# Mutations of a minibinder against Morchella gamma-glutamylcyclotransferase

The surface that this 66-residue minibinder covers on Morchella gamma-glutamylcyclotransferase is built mostly from helices and loops. It is rich in tyrosine, with arginines, glutamates and small nonpolar residues among the rings. All structures and binding outcomes described here come from computation, not from measurement.

Target sequence: MSSLPRTYYFAYGSNLWRTQMRQRCPQSTLIGTGLLPSYCWFIYTRGYANIRSSAPDDCYGVVYSLTDTDIALLDGYEGAPYVYERVLRDVQMLDDGRVLRCVVYIDRNVKEGVVREEYIKKINDGLKDAYEIPEWWIKRYVRPYVPAVA

Starting binder sequence: DIDLSKVKNVAMKLDEEKNTLSVVLEVEGKKYSFVYDFDTQEVTASTPDSKLVKELKDYVKSFGQN

The predicted pose of the binder on its target:
Amino acid sequence: MSSLPRTYYFAYGSNLWRTQMRQRCPQSTLIGTGLLPSYCWFIYTRGYANIRSSAPDDCYGVVYSLTDTDIALLDGYEGAPYVYERVLRDVQMLDDGRVLRCVVYIDRNVKEGVVREEYIKKINDGLKDAYEIPEWWIKRYVRPYVPAVA
Amino acid sequence: DIDLSKVKNVAMKLDEEKNTLSVVLEVEGKKYSFVYDFDTQEVTASTPDSKLVKELKDYVKSFGQN
């Protein structure tokens, strides 16, 4: 009998903020920074992060390893499957280029919106934690929606 | 503080028109119903507030927030 199964999870929203991720998913471990190809990051109508298919664009984020208990909790935080839906996508790790099959949460609602005030800090703290995400990508894809905070 | 790993998410329903998420949680065999309004960011419960219900409201208030 194998040990408890582990699932890779690609975070691109407020779960970039490691303090929050440890609280939400207590058994999670950080694997590293990754790239989800052909997805465009934006703020959608509910005021939180979302991504949509977009061939010329890429989405940076971090990959965590989750237990089954962690993924059950995470589904709640994501409102899955009714708000965000769990999908499986290949993520390329920045450190060595290996490809990991990751859970990703995507809302089918791809309409752009305005960031919620209380979410701004979470994204900025997450980006500080995910320091390997390139500044050019943050400026191009995140800053049009989410201002930097001092 | 409640151990959230012992809280079972029994049911969810999204109402796109009202922009609300209805949630049923089960703790120690008892079910608790909540409605989270994404526009107002308020959670209402079907049962009167107790320490447990207030903790579950806070938990539900974090739902659907990627």

In the starting model, binder Met12, Leu14, Leu21 and Phe38 lie against a patch formed by target Arg46, Gly79, Tyr82 and Val83. The binder's helix passes target Tyr77, and its C-terminal tail extends to target Tyr12 and Ser14. Each trial mutates the best design so far and is compared with it.

Trial 1. N19D replaces binder Asn19, which hydrogen-bonds to target Arg46. The variant is level with the starting design in silico and is not kept. Asp19 forms a salt bridge with Arg46, but binder Glu16 loses its own, so one ion pair probably just replaces another.

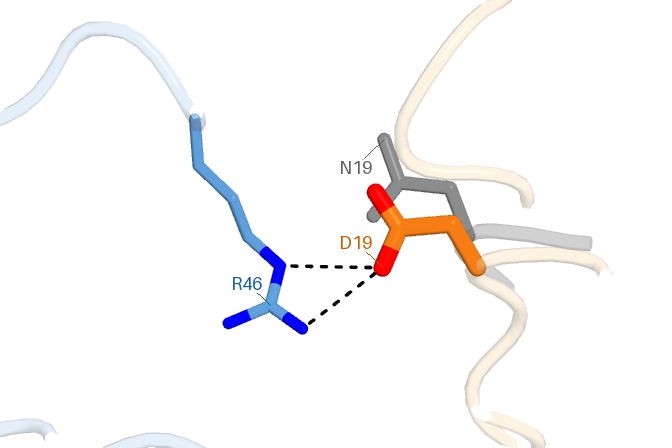
N19D beside target Arg46, with the old side chain in gray, the new one in orange and the target in blue. Dashes in these pictures mark polar contacts in a single prediction; the text counts only contacts that most of the models share.

Trial 2. S5T and S62G change binder Ser5, a loop residue with no stable target contact, and Ser62, a helix residue resting on target Tyr77. The pair outperforms the starting design in silico and is carried forward. Thr5 reaches target Thr69, and the Gly62 backbone hydrogen-bonds to target Arg24. The added methyl group may improve packing, or glycine may let the backbone turn toward the arginine; the trial does not separate the two.

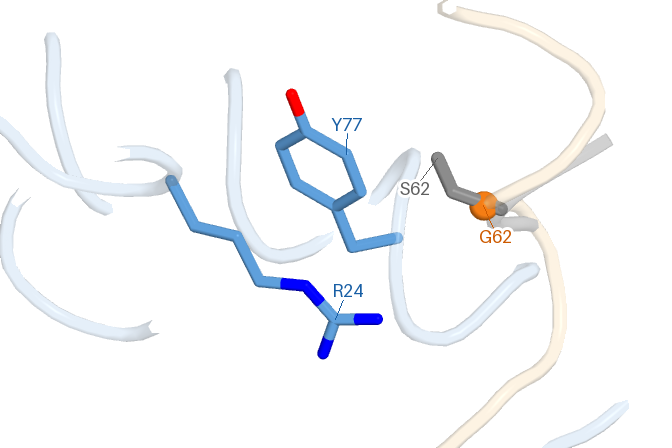
S62G with target Arg24 and Tyr77.

Trial 3. E16P and F63L replace binder Glu16, the salt-bridge partner of target Arg46, and Phe63, which lies over target Gly76 and Tyr77. In silico, the variant underperforms by a wide margin and is dropped. Pro16 has no lasting contact and Leu63 keeps only Tyr77, although binder Gln65 gains a hydrogen bond to target Lys122. The lost charge, proline's constrained backbone and the missing ring could each contribute.

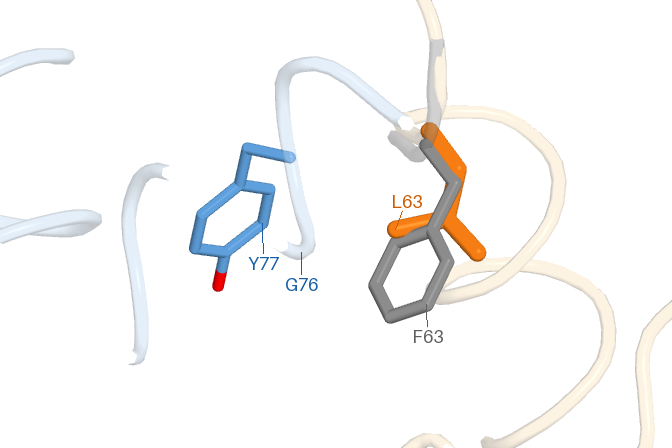
F63L with target Gly76 and Tyr77.

Trial 4. Q65E alters binder Gln65, a tail residue that leans on target Tyr48 and hydrogen-bonds through its backbone to target Arg24 and Tyr77. Computed performance is about the same, and the best design so far stands. Glu65 adds salt bridges to target Arg24 and Lys122 and touches Tyr119, while binder Phe38 loses Tyr48. The cost of stripping water from a carboxylate may cancel the new ion pairs.

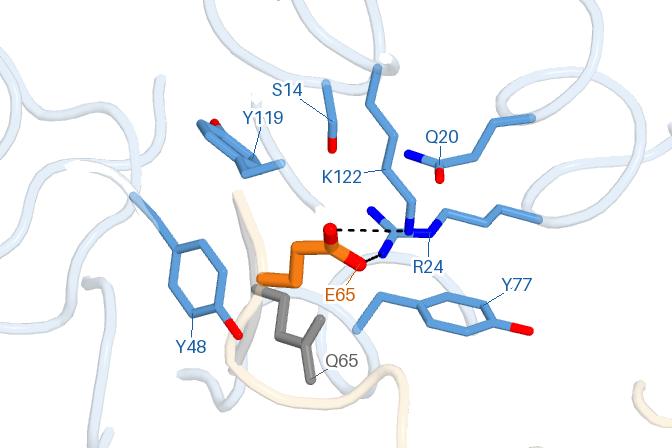
Q65E among target Arg24, Tyr48, Tyr77, Tyr119 and Lys122.

Trial 5. N66F replaces the binder's last residue, Asn66, which hydrogen-bonds to target Tyr12 and the Ala49 backbone, sits against Glu78 and Tyr84, and bonds through its own backbone to Ser14 and Tyr119. This mutation underperforms heavily in silico and is discarded. Phe66 touches additional target residues, including Gly13, Tyr48 and Tyr105, but loses the hydrogen bonds to Tyr12, Ala49 and Tyr119. Extra nonpolar contact apparently cannot replace well-matched polar groups here.

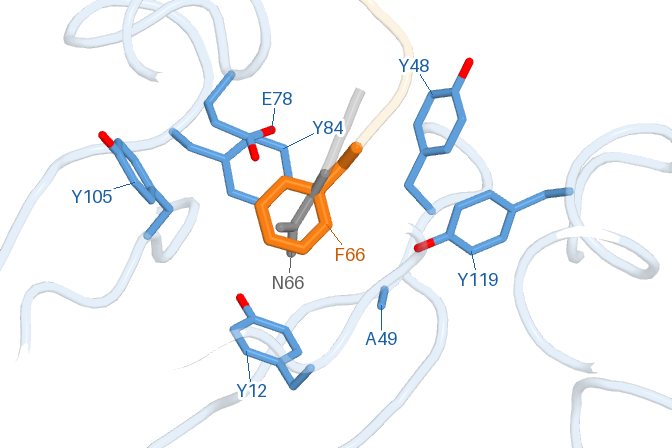
N66F among target Tyr12, Ala49, Glu78, Tyr84, Tyr105 and Tyr119.

Trial 6. L4M and N66D change binder Leu4, which only grazes target Leu73 and Tyr77, and Asn66, with its hydrogen bonds to target Tyr12 and Ala49. The combination underperforms in silico, so neither mutation is kept. Met4 remains peripheral, whereas Asp66 loses both of those bonds and puts a negative charge near target Glu78. Repulsion and the missing amide donor are the likelier cause, although L4M may share in the loss.

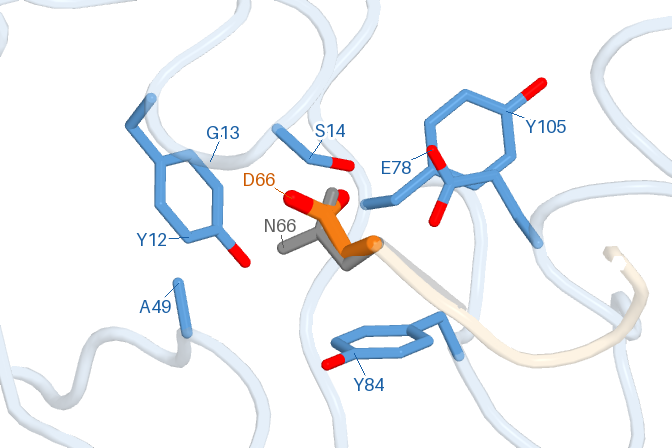
N66D with target Tyr12, Ser14, Ala49, Glu78 and Tyr84.

Trial 7. F38L acts on binder Phe38, a loop residue that rests against target Arg46 and Tyr48 and makes a backbone hydrogen bond to Arg116. Leucine underperforms phenylalanine in silico and is not adopted. Leu38 retains the backbone bond but neither packing contact. A broad, flat ring probably fits against the arginine and tyrosine better than a shorter, branched chain.

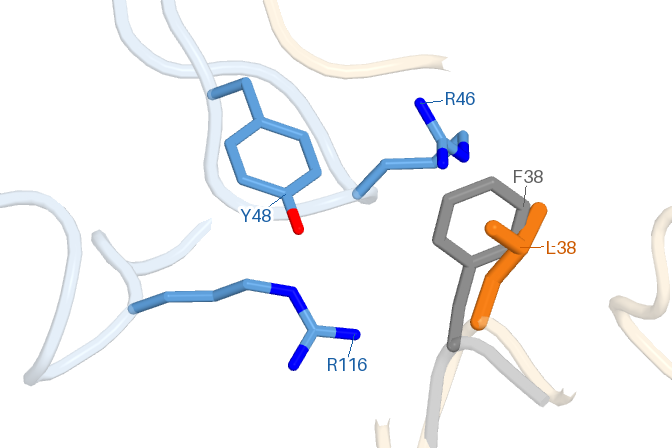
F38L with target Arg46, Tyr48 and Arg116.

Trial 8. Q41G removes the side chain of binder Gln41, a strand residue that lies along target Arg116 and hydrogen-bonds to Glu118. The result underperforms in silico, and Gln41 stays. Gly41 makes no persistent target contact. The lost interactions plausibly account for this, and glycine may also loosen the strand.

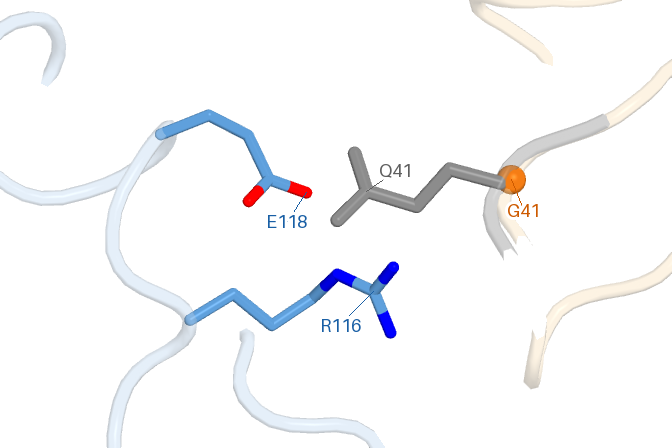
Q41G with target Arg116 and Glu118.

Trial 9. L4F and G64N replace binder Leu4, on the fringe of target Leu73 and Tyr77, and Gly64, which shares a backbone-to-backbone hydrogen bond with Tyr77. The double mutant greatly underperforms in silico and is set aside. Its placement on the target is too uncertain for contacts to be assigned. The tail may need glycine's small size and flexibility, but an effect of Phe4 cannot be excluded.

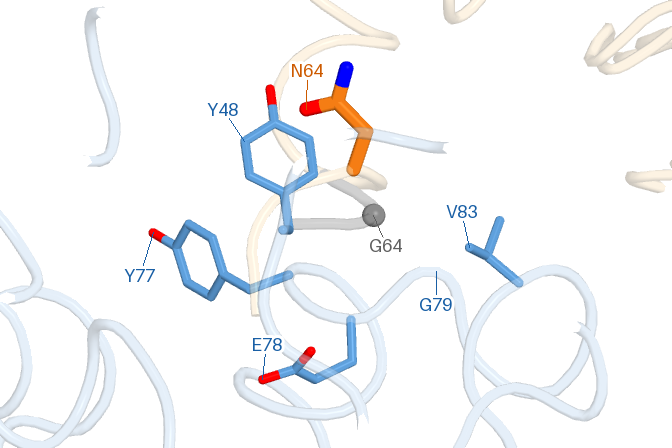
G64N with target Tyr48, Tyr77, Glu78, Gly79 and Val83.

Trial 10. M12L changes binder Met12, which projects from the first strand onto target Gly79 and Tyr82. In silico it underperforms, and methionine is retained. Leu12 touches the same two residues, so its own contacts do not explain the result. Binder Phe38 loses target Tyr48, but that also happens without penalty in trial 4.

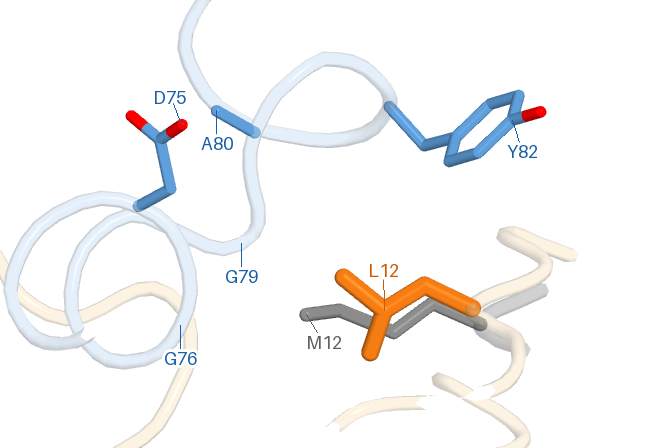
M12L with target Gly79, Ala80 and Tyr82.

Trial 11. L4K and Q65E alter binder Leu4, in slight contact with target Leu73 and Tyr77, and Gln65, which leans on target Tyr48. Together they outperform the best design so far in silico, and both are carried forward. Glu65 again pairs with target Arg24 and Lys122 and now hydrogen-bonds to Ser14, while Lys4 still only brushes the target. Since Q65E alone is neutral, the gain seems to require Lys4, alone or with Glu65. Lysine may suit a largely exposed position, but its contacts offer no clear explanation.

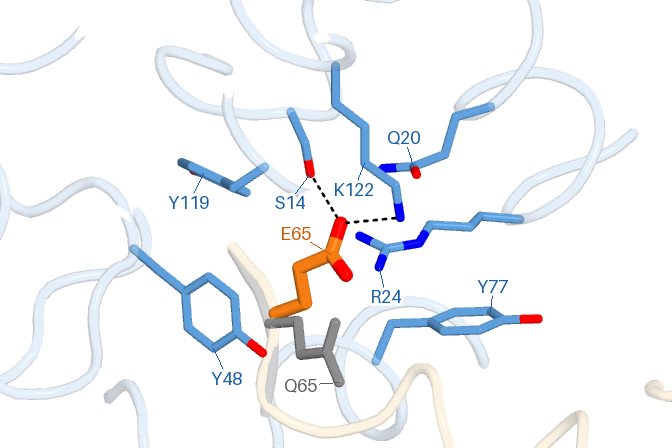
Q65E with target Ser14, Arg24, Tyr48, Tyr119 and Lys122.

Trial 12. T5V and F38M replace binder Thr5, which touches target Thr69, and Phe38, which now rests on target Arg46 and Val83 and bonds through its backbone to Arg116. This pair underperforms in silico and goes no further. Val5 keeps Thr69, but Met38 keeps only Val83, and several contacts shift elsewhere. As in trial 7, loss of the ring is a likely cause, though T5V is not tested separately.

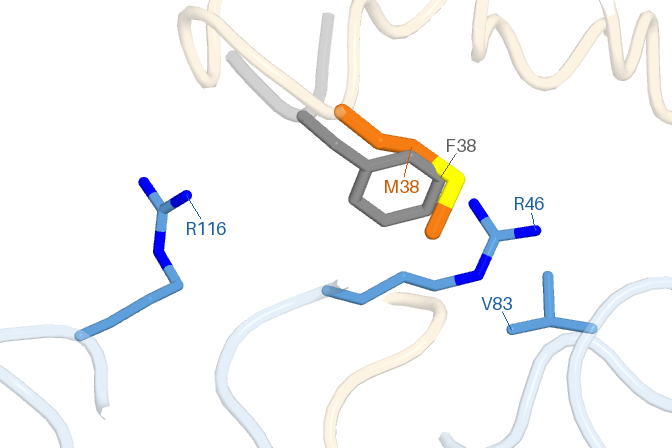
F38M with target Arg46, Val83 and Arg116.

Trial 13. L14M and F38N change binder Leu14, a strand residue against target Tyr82 and Val83, and Phe38, against target Arg46 and Val83. The variant underperforms severely in silico and is rejected. Asn38 hydrogen-bonds to target Arg46 and Arg116, yet neither new residue reaches Val83, and binder Asn19 loses its bond to Arg46. New polar contacts seem not to compensate for lost hydrophobic packing, though each mutation's share is unknown.

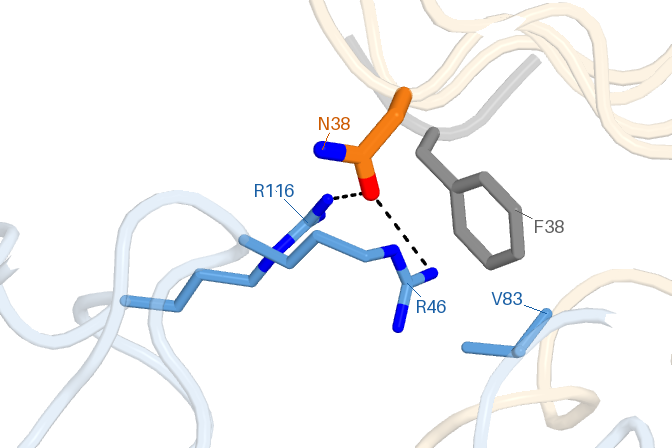
F38N with target Arg46, Val83 and Arg116.

Trial 14. N19Y and F63T replace binder Asn19, hydrogen-bonded to target Arg46, and Phe63, which covers target Gly76 and Tyr77. By a large margin, the design underperforms in silico, and neither mutation is retained. Tyr19 lies against Arg46 without the hydrogen bond, while Thr63 leaves Gly76 and Tyr77 and bonds to Arg46 through its backbone. Binder Gly62 also loses target Arg24, suggesting a displaced tail. Both replacements of Phe63 accompany large losses, but each comes with a second mutation.

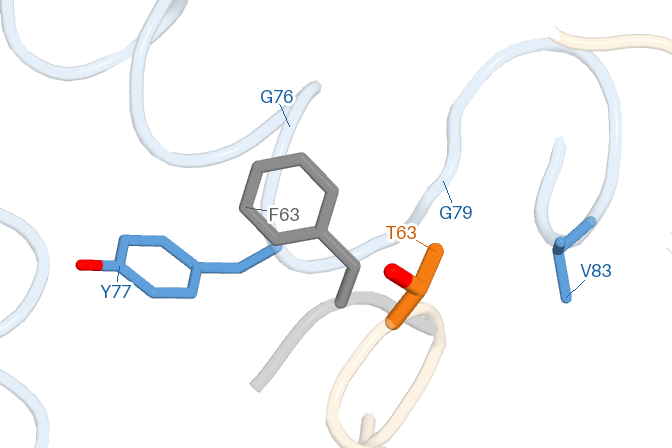
F63T with target Gly76, Tyr77, Gly79 and Val83.

Trial 15. G62S and E65Q restore the starting residues at binder Gly62, whose backbone bonds to target Arg24, and Glu65, which pairs with target Arg24 and Lys122. Little changes in silico, so Gly62 and Glu65 remain. Ser62 returns to target Tyr77, and Gln65 trades the salt bridges for a hydrogen bond to target Tyr48. This hints that S5T and L4K supply much of the earlier gains, although the two reversions could offset each other.

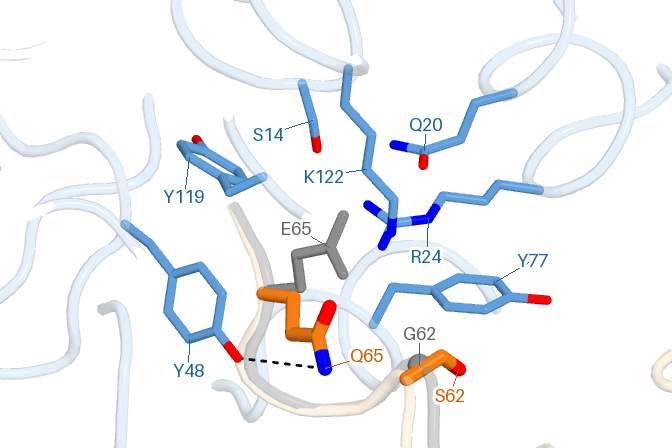
E65Q and G62S with target Arg24, Tyr48, Tyr77 and Lys122.

Trial 16. Y36K replaces binder Tyr36, a strand residue in marginal contact with target Tyr48. The mutant outperforms the best design so far in silico and is kept. Lys36 is also marginal, but binder Phe38 gains packing against Tyr48 and binder Gln41 gains a hydrogen bond to it, while binder Glu65 loses its bond to target Ser14. The benefit may be indirect, with removal of the bulky ring letting neighbors settle around Tyr48.

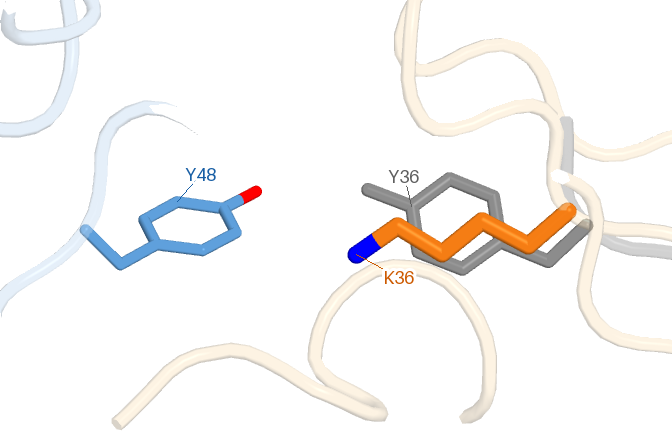
Y36K beside target Tyr48.

The best design overall is that of trial 16, carrying L4K, S5T, Y36K, S62G and Q65E. It far outperforms the starting design in silico, and its interface is predicted with confidence.

Final binder sequence: DIDKTKVKNVAMKLDEEKNTLSVVLEVEGKKYSFVKDFDTQEVTASTPDSKLVKELKDYVKGFGEN

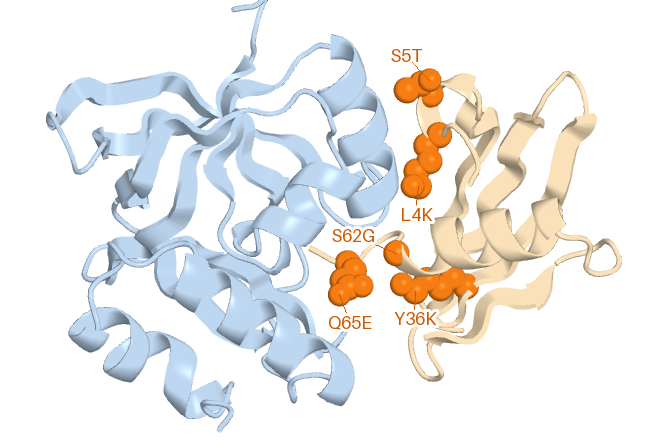
The final complex, with the target in pale blue, the binder in pale orange and the side chains that differ from the start as orange spheres.

The predictions favor a binder that combines a hydrogen-bonded tail with nonpolar cover of the patch around target Tyr82 and Val83. In the tail, binder position 66 favors asparagine, a neutral amide that bonds to target Tyr12 and Ala49. Position 65 accepts glutamine or glutamate, and position 62 appears to accept glycine or serine. Binder Phe63 and Gly64 seem worth preserving against target Tyr77, on the evidence of paired mutations only.

Elsewhere on the binder, the predictions favor an aromatic ring at position 38 against target Arg46, Tyr48 and Val83, methionine over leucine at 12, and glutamine over glycine at 41. Leucine at 14 and polar partners for target Arg46 at 16 and 19 are probably useful too. At the binder's margins, lysine is favored at 36 and, less directly, lysine at 4 and threonine at 5. The changes to avoid are a bulky ring or, probably, a negative charge at 66, loss of the ring at 38, and added salt bridges or hydrogen bonds that come at the expense of existing packing.